Researcher: The target is the alkyl hydroperoxide reductase subunit C/thiol specific antioxidant domain-containing protein from Pseudoalteromonas.

Target sequence: MIKRRINTAFIGAICLSIAACGTTESNTPNPTYETYIGVGETFKHTHFQDISGRKIDLTQQAGNKLIILFATWCSDSKRTFSELNASPLVNDDTLTILAIGREENSNSLAEFAKNYRVTVPLITDEDRKIYSQYANKGIPRLILLDENNRVVKTLIGESGNIIEQITWN

Starting minibinder: QPFPIPPPDEYDIDDPFEAYNERLYRRRIRRALRRGNVAAALAILEQYEREDREWQQQRQQRRQQRQQ

Modelled complex:
């Protein structure tokens, strides 16, 4: 178990630490970026525990969902949360938002929440098991779900104005 | 080095997530009431109150452990 986690973390960290944020020089997605879930597919995770210990069950939430896969050190992730906080989305009573920290622990997520005034649930993904179900690389990734947890849209948040693209119709 | 935003006094990492969790339950309750389903609204409220009480007891234990 410890050796498996270390090997997974080393492999994941090595492959992705060199390409932090998936930085590219343009707003177009890098052709090597892969998204493993498509429009119409049901999101694979429904139950989460946030860093404060609260449990979240997406099957009990009416309305649309926004799932954010991110890393605390990534400038595009930081910008996404800054734009989100300035938007009406964080207080939208019809929307459930949660964010999953790829290869992040509770302490790094807690510090990020304090520094960026994050009020939505933050979930650890220290071994990358959640992220790897949805993408090969690149953060932030935004997955928009309908009320039945089916994918409506996926976004790669490497450019500004991501909030204008967060629409369910 | 960038100028940091000072943390608020007595920052508690649990507070923003507790407030969000309460809001999620409120949404479910309001939806049940709009549909006229008072029984569902009461069941959701009872679930919230039970889970919140248990969570606050665990939170109190965690705070005492951190101070030791």
């Amino acid at each position: 178990m410890i050796k498996r986690r270390i090997n997974t973390a080393f492999i994941g960290a090595i492959c992705l630490s060199i390409a932090a944020c998936g930085t590219t020089e343009s707003n177009t997605p890098n052709p090597t970026y892969e998204t493993y879930i498509g429009v119409g597919e049901t999101f694979k995770h429904t139950h989460f525990q946030d860093i404060s210990g609260r449990k979240i069950d997406l099957t009990q939430q009416a309305g649309n969902k926004l799932i954010i896969l991110f890393a605390t050190w990534c400038s595009d992730s930081k910008r996404t949360f800054s734009e989100l906080n300035a938007s009406p989305l964080v207080n939208d009573d019809t929307l459930t938002i949660l964010a999953i920290g790829r290869e992040e622990n509770s302490n790094s997520l807690a510090e990020f929440a304090k520094n960026y005034r994050v009020t939505v649930p933050l979930i650890t993904d220290e071994d990358r098991k959640i992220y790897s179900q949805y993408a090969n690389k690149g953060i932030p990734r935004l997955i928009l779900l309908d009320e039945n947890n089916r994918v409506v849209k996926t976004l790669i948040g490497e450019s500004g104005n991501i909030i204008e693209q967060i629409t369910w119709n | 080095q960038p100028f940091p935003i000072p943390p608020p006094d007595e920052y508690d990492i649990d507070d923003p997530f507790e407030a969000y969790n309460e809001r999620l339950y409120r949404r479910r309750i309001r939806r049940a009431l709009r549909r006229g389903n008072v029984a569902a609204a009461l069941a959701i409220l009872e679930q919230y109150e039970r889970e919140d009480r248990e969570w606050q007891q665990q939170r109190q234990q965690r705070r005492q452990q951190r101070q030791q």

Modeller: All structures and binding effects here are computed predictions, not experimental measurements.

Researcher: What does F17Y do in the binder's first helix?

Modeller: It is strongly disfavored by the calculation. F17 nestles among target D50, I51, S52, V120, P121 and L122. The variant has no reliable binding pose, so I can only infer that this largely nonpolar site accommodates the added hydroxyl poorly.

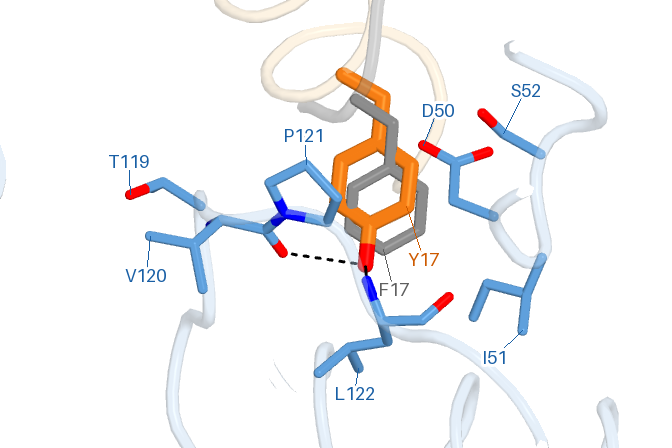
F17Y beside target D50 to S52 and T119 to L122, with the old side chain gray, the new one orange and target residues blue. Only one of the repeated predictions is pictured each time, with dashes for its possible hydrogen bonds; the text counts only contacts that most of the models share.

Researcher: What about F17W+E18A?

Modeller: This pair underperforms badly in silico and cannot be placed with confidence. Binder E18 only grazes target R54, so I suspect tryptophan is too bulky for the F17 site, though the changes are not separated.

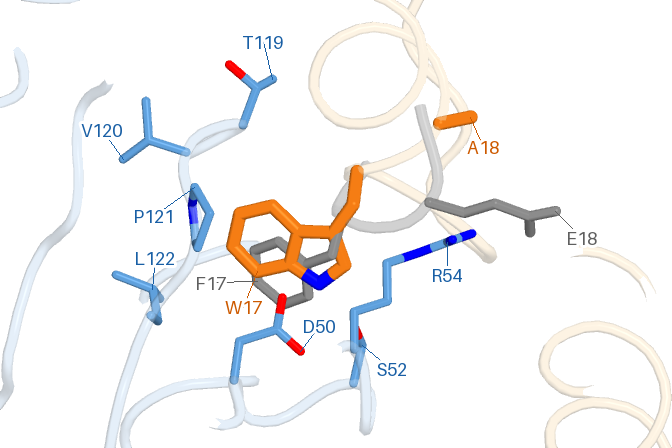
F17W+E18A near target D50, S52, R54 and T119 to L122.

Researcher: And E18Q+Y20W, on the same helix?

Modeller: It is predicted to bind far more weakly, again without a dependable pose. Binder Y20 rests against target V120 and P121 and hydrogen-bonds to the I97 backbone. Tryptophan may not reproduce that geometry, but removing the charge near target R54 could also contribute.

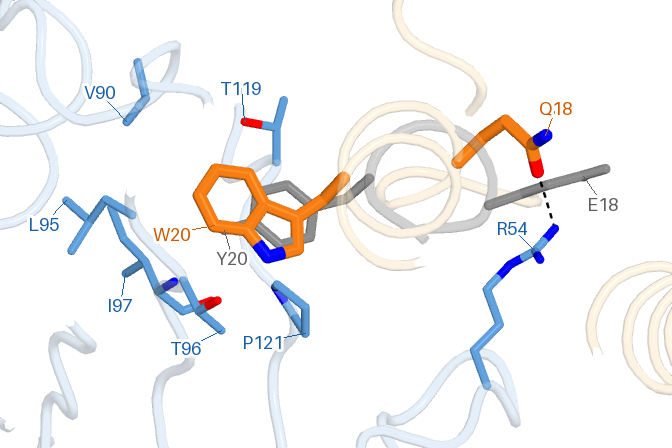
E18Q+Y20W with target R54, T96, I97 and P121.

Researcher: How does Y20F fare?

Modeller: It is expected to hurt severely. Phenylalanine keeps the ring and removes only the hydroxyl, yet no convincing pose remains. That suggests the hydrogen bond to the target's I97 backbone is an anchor.

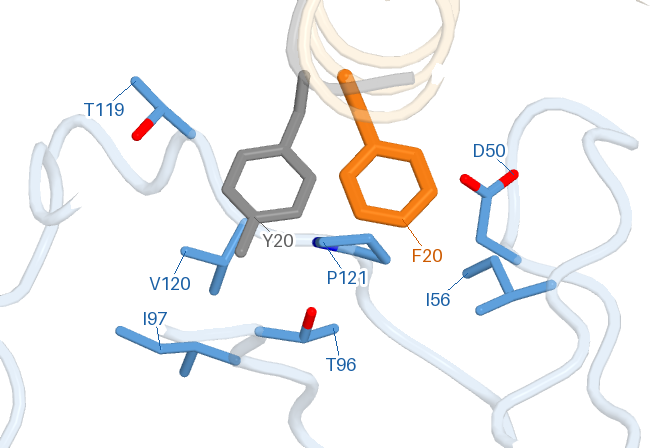
Y20F laid onto the earlier design's pose, beside target I97, V120 and P121.

Researcher: Further along that helix, what about R28Q+R31D?

Modeller: The calculation disfavors it. Binder Q28 touches target Q60 and Q61 but lacks the arginine's hydrogen bonds to Q60, while D31 hardly reaches target A62, which R31 leans on. The shorter side chains may explain the loss, despite a new salt bridge from binder D15 to target R54.

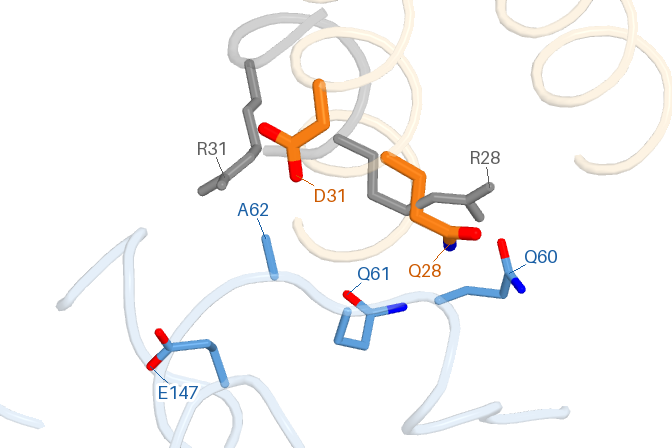
R28Q+R31D near target Q60, Q61, A62 and E147.

Researcher: And Y20T+R28H?

Modeller: It underperforms by a wide margin in silico, with no trustworthy pose. Threonine probably cannot span tyrosine's distance to target I97, and histidine may forfeit the bonds to target Q60. The starting design remains the baseline.

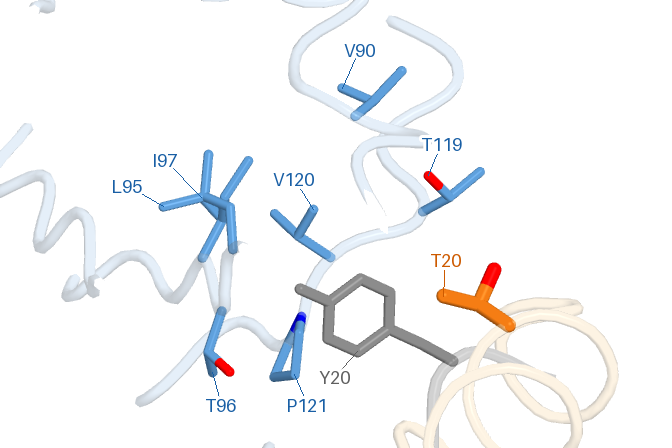
Y20T laid onto the earlier design's pose, near target I97, V120 and P121.

Researcher: What happens with P8A+N21H?

Modeller: It is predicted to bind more tightly and becomes the baseline. In the first helix, N21 touches target R54; H21 keeps that contact, reaches target I56 and P121, and hydrogen-bonds to D50. Binder D15 also pairs with R54. Loop position 8 has no lasting target contact either way, so the larger polar ring is a plausible cause, though it is not isolated.

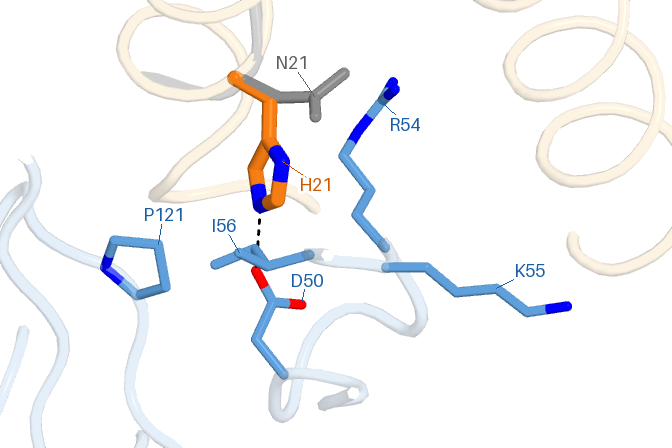
N21H among target D50, R54, I56 and P121.

Researcher: What about P16V, early in the first helix?

Modeller: It is favored by the calculation and carried forward. Proline only brushes target S52 and T119, whereas valine sits against T119, as binder F3 and I5 now do too. The branched side chain may fit that surface better and help the binder's loop settle alongside.

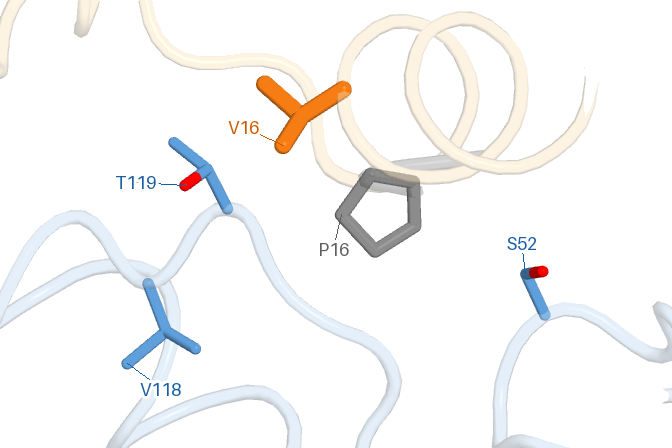
P16V with target S52, V118 and T119.

Researcher: How does Y11L+V16Q compare?

Modeller: It is expected to hurt greatly. In the binder's loop, Y11 lies against target A113, K114, R117 and V118 and hydrogen-bonds to the V118 backbone; leucine holds none of these. Binder Q16 gains bonds to the A113 and V118 backbones, but F17 loses target D50 and P121. The new bonds apparently cannot replace the lost aromatic contacts.

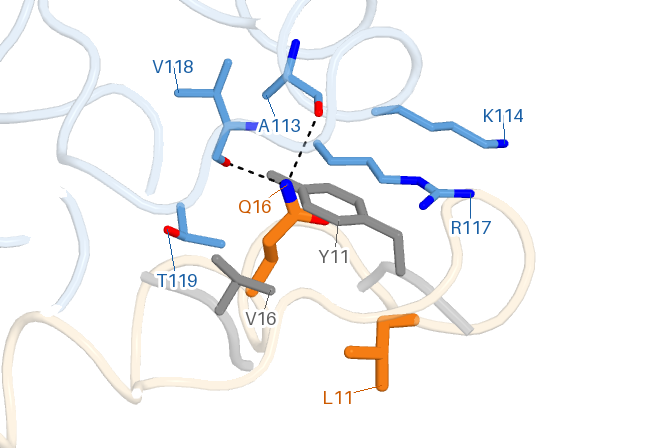
Y11L+V16Q beside target A113, K114 and R117 to T119.

Researcher: And P4E, in the same loop?

Modeller: Predicted binding is about the same, so P4 stays. Proline merely skims target N91 and glutamate finds no steady partner, suggesting little is at stake here.

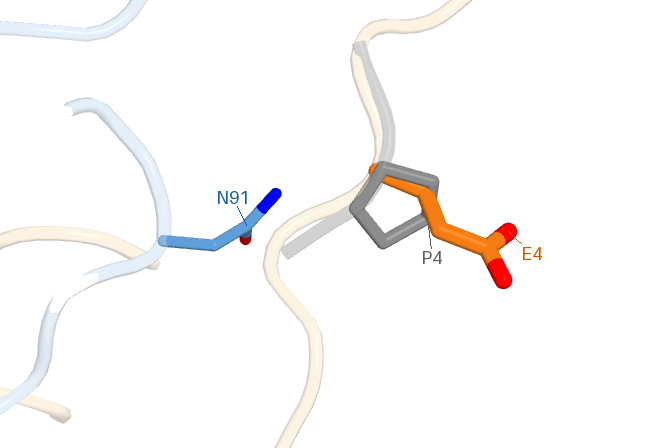
P4E near target N91.

Researcher: What does L45Q do in the second helix?

Modeller: It is neutral in silico and is not kept. Neither side chain engages the target. Binder R28 loses a hydrogen bond to target Q60 at no apparent cost.

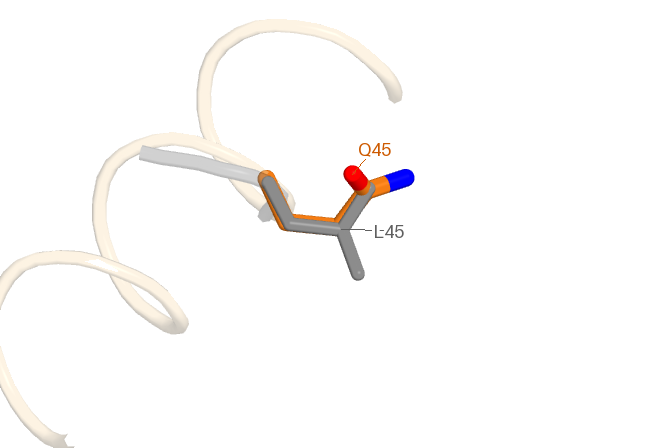
L45Q, with no target residue close enough to be drawn.

Researcher: Back in the first helix, what about I13L+E18D?

Modeller: It outperforms the baseline in silico, and both changes are adopted. Binder L13 retains isoleucine's contacts with target I51 and A110 and adds S52, while the shorter D18 preserves the salt bridge to target R54. Either may fit more snugly. The gain comes even though binder H21 and R28 lose hydrogen bonds to target D50 and Q60, respectively.

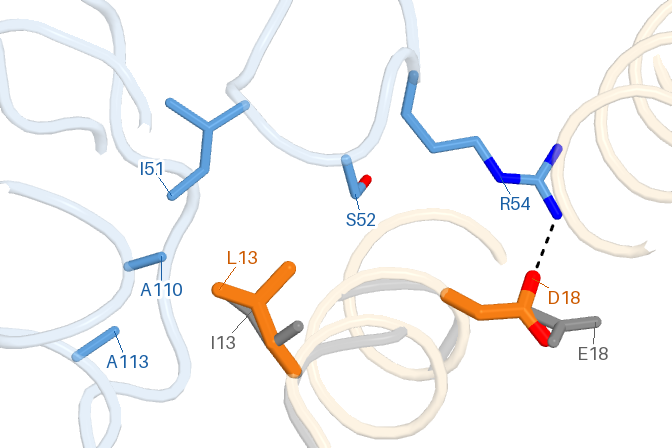
I13L+E18D with target I51, S52, R54 and A110.

Researcher: How about H21Y+R27Q?

Modeller: The calculation finds little difference, so the baseline stands. Tyrosine meets target R54 as histidine does. Binder Q27 preserves arginine's hydrogen bonds to target T96 and the D93 and L95 backbones, and also bonds to Q61. Hydrogen bonding may therefore matter more than charge at position 27.

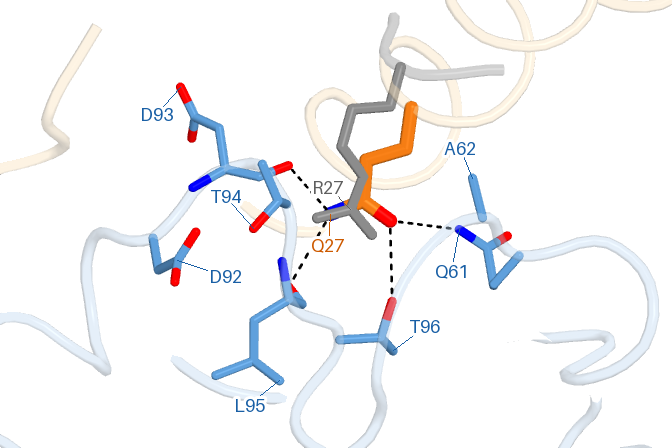
R27Q beside target Q61, D93, L95 and T96.

Researcher: And F3V+H21A?

Modeller: Binding is expected to stay roughly level, and neither change is retained. In the loop, V3 loses phenylalanine's contact with target T119, but its backbone still bonds to target N91. Even alanine at binder position 21 touches target R54, so a ring there seems dispensable in this baseline.

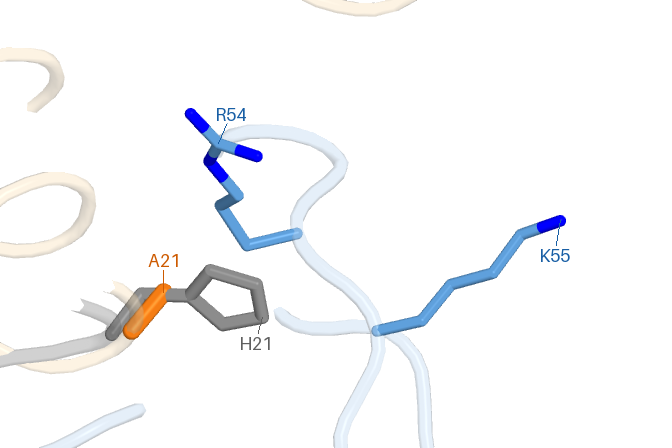
H21A next to target R54 and K55.

Researcher: What comes of Y11F+H21Y?

Modeller: It is predicted to bind more weakly. Binder F11 keeps the ring contacts but cannot bond to the target's V118 backbone. Binder Y21 gains a hydrogen bond to target D50 and is tolerated alongside R27Q, so the missing hydroxyl at position 11 is the likelier cause.

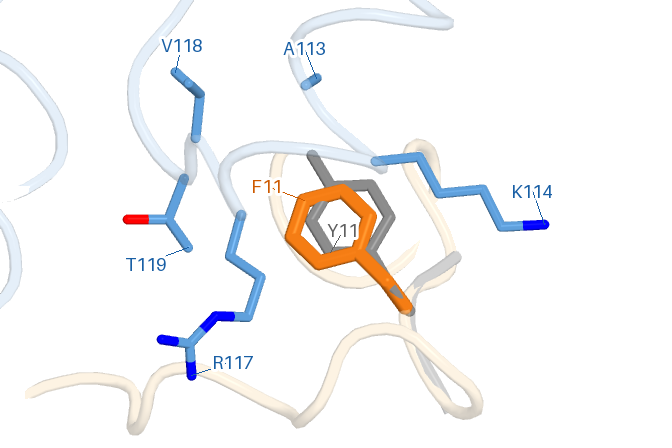
Y11F among target A113, K114, R117 and V118.

Researcher: What about R62N, late in the second helix?

Modeller: It underperforms in silico. Arginine only just reaches target S52, and asparagine makes no stable contact, which explains little. The cost may be indirect, since binder W55 loses its hydrogen bond to the S52 backbone.

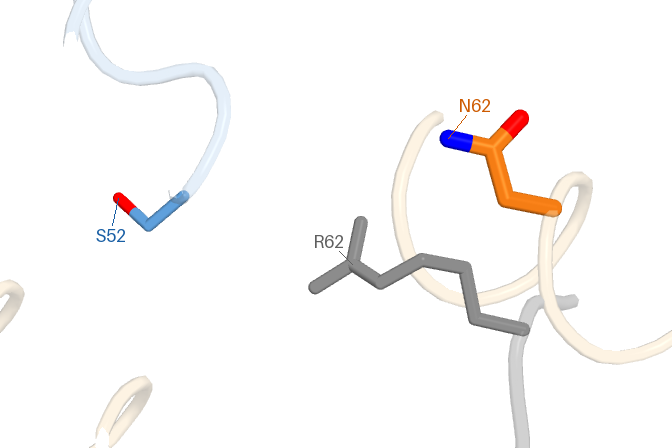
R62N near target S52.

Researcher: And F3Q+D52E?

Modeller: This variant is disfavored by the calculation. Binder Q3 loses contact with target T119 and, unlike V3, the backbone bond to target N91. In the second helix, E52 keeps the salt bridge to target R54, but binder R59 comes near that like charge, and W55 again loses its bond to target S52. Either change could be responsible.

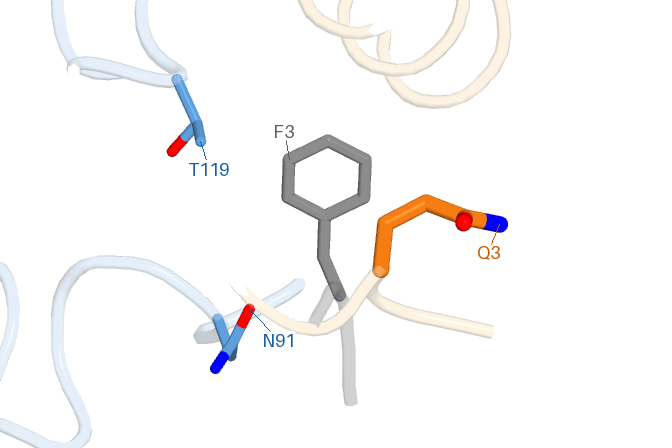
F3Q with target N91 and T119.

Researcher: Which design is best overall?

Modeller: The one carrying P8A+I13L+P16V+E18D+N21H. It is predicted to bind far more tightly than the start, with a confidently modelled interface.

Final sequence: QPFPIPPADEYDLDDVFDAYHERLYRRRIRRALRRGNVAAALAILEQYEREDREWQQQRQQRRQQRQQ

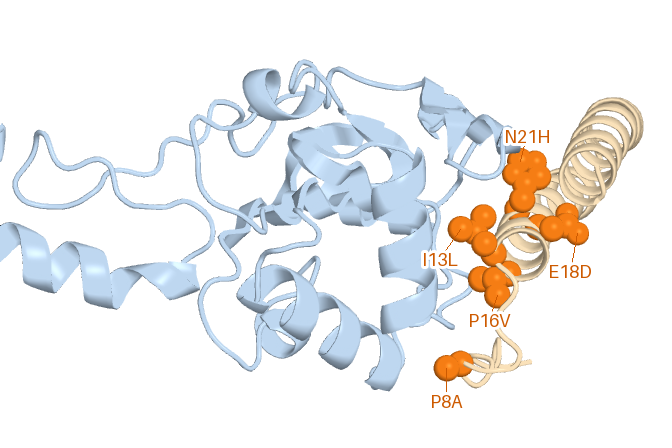
The whole final complex, with the target pale blue, the binder pale orange and side chains that differ from the start as orange spheres.

Researcher: What does this target want from a binder?

Modeller: The predictions favor precisely matched aromatics: phenylalanine at binder position 17, against target I51 and V120 to L122, and tyrosines at 20 and 11, whose hydroxyls can reach the target's I97 and V118 backbones. Around them, they favor valine at 16 against target T119 and, as a pair, leucine at 13 with aspartate at 18.

Target R54 is met by the binder's acidic D18 and D52 and by W55, which also bonds to the target's S52 backbone. Binder position 27 appears to need hydrogen bonding more than charge, while 4, 21 and 45 tolerate some variation.

The calculations argue against enlarging F17, removing either tyrosine's hydroxyl, or shortening R28 and R31 together. They also caution against changes that loosen W55 or the binder's backbone bond at position 3, even when the altered side chain has little contact with the target.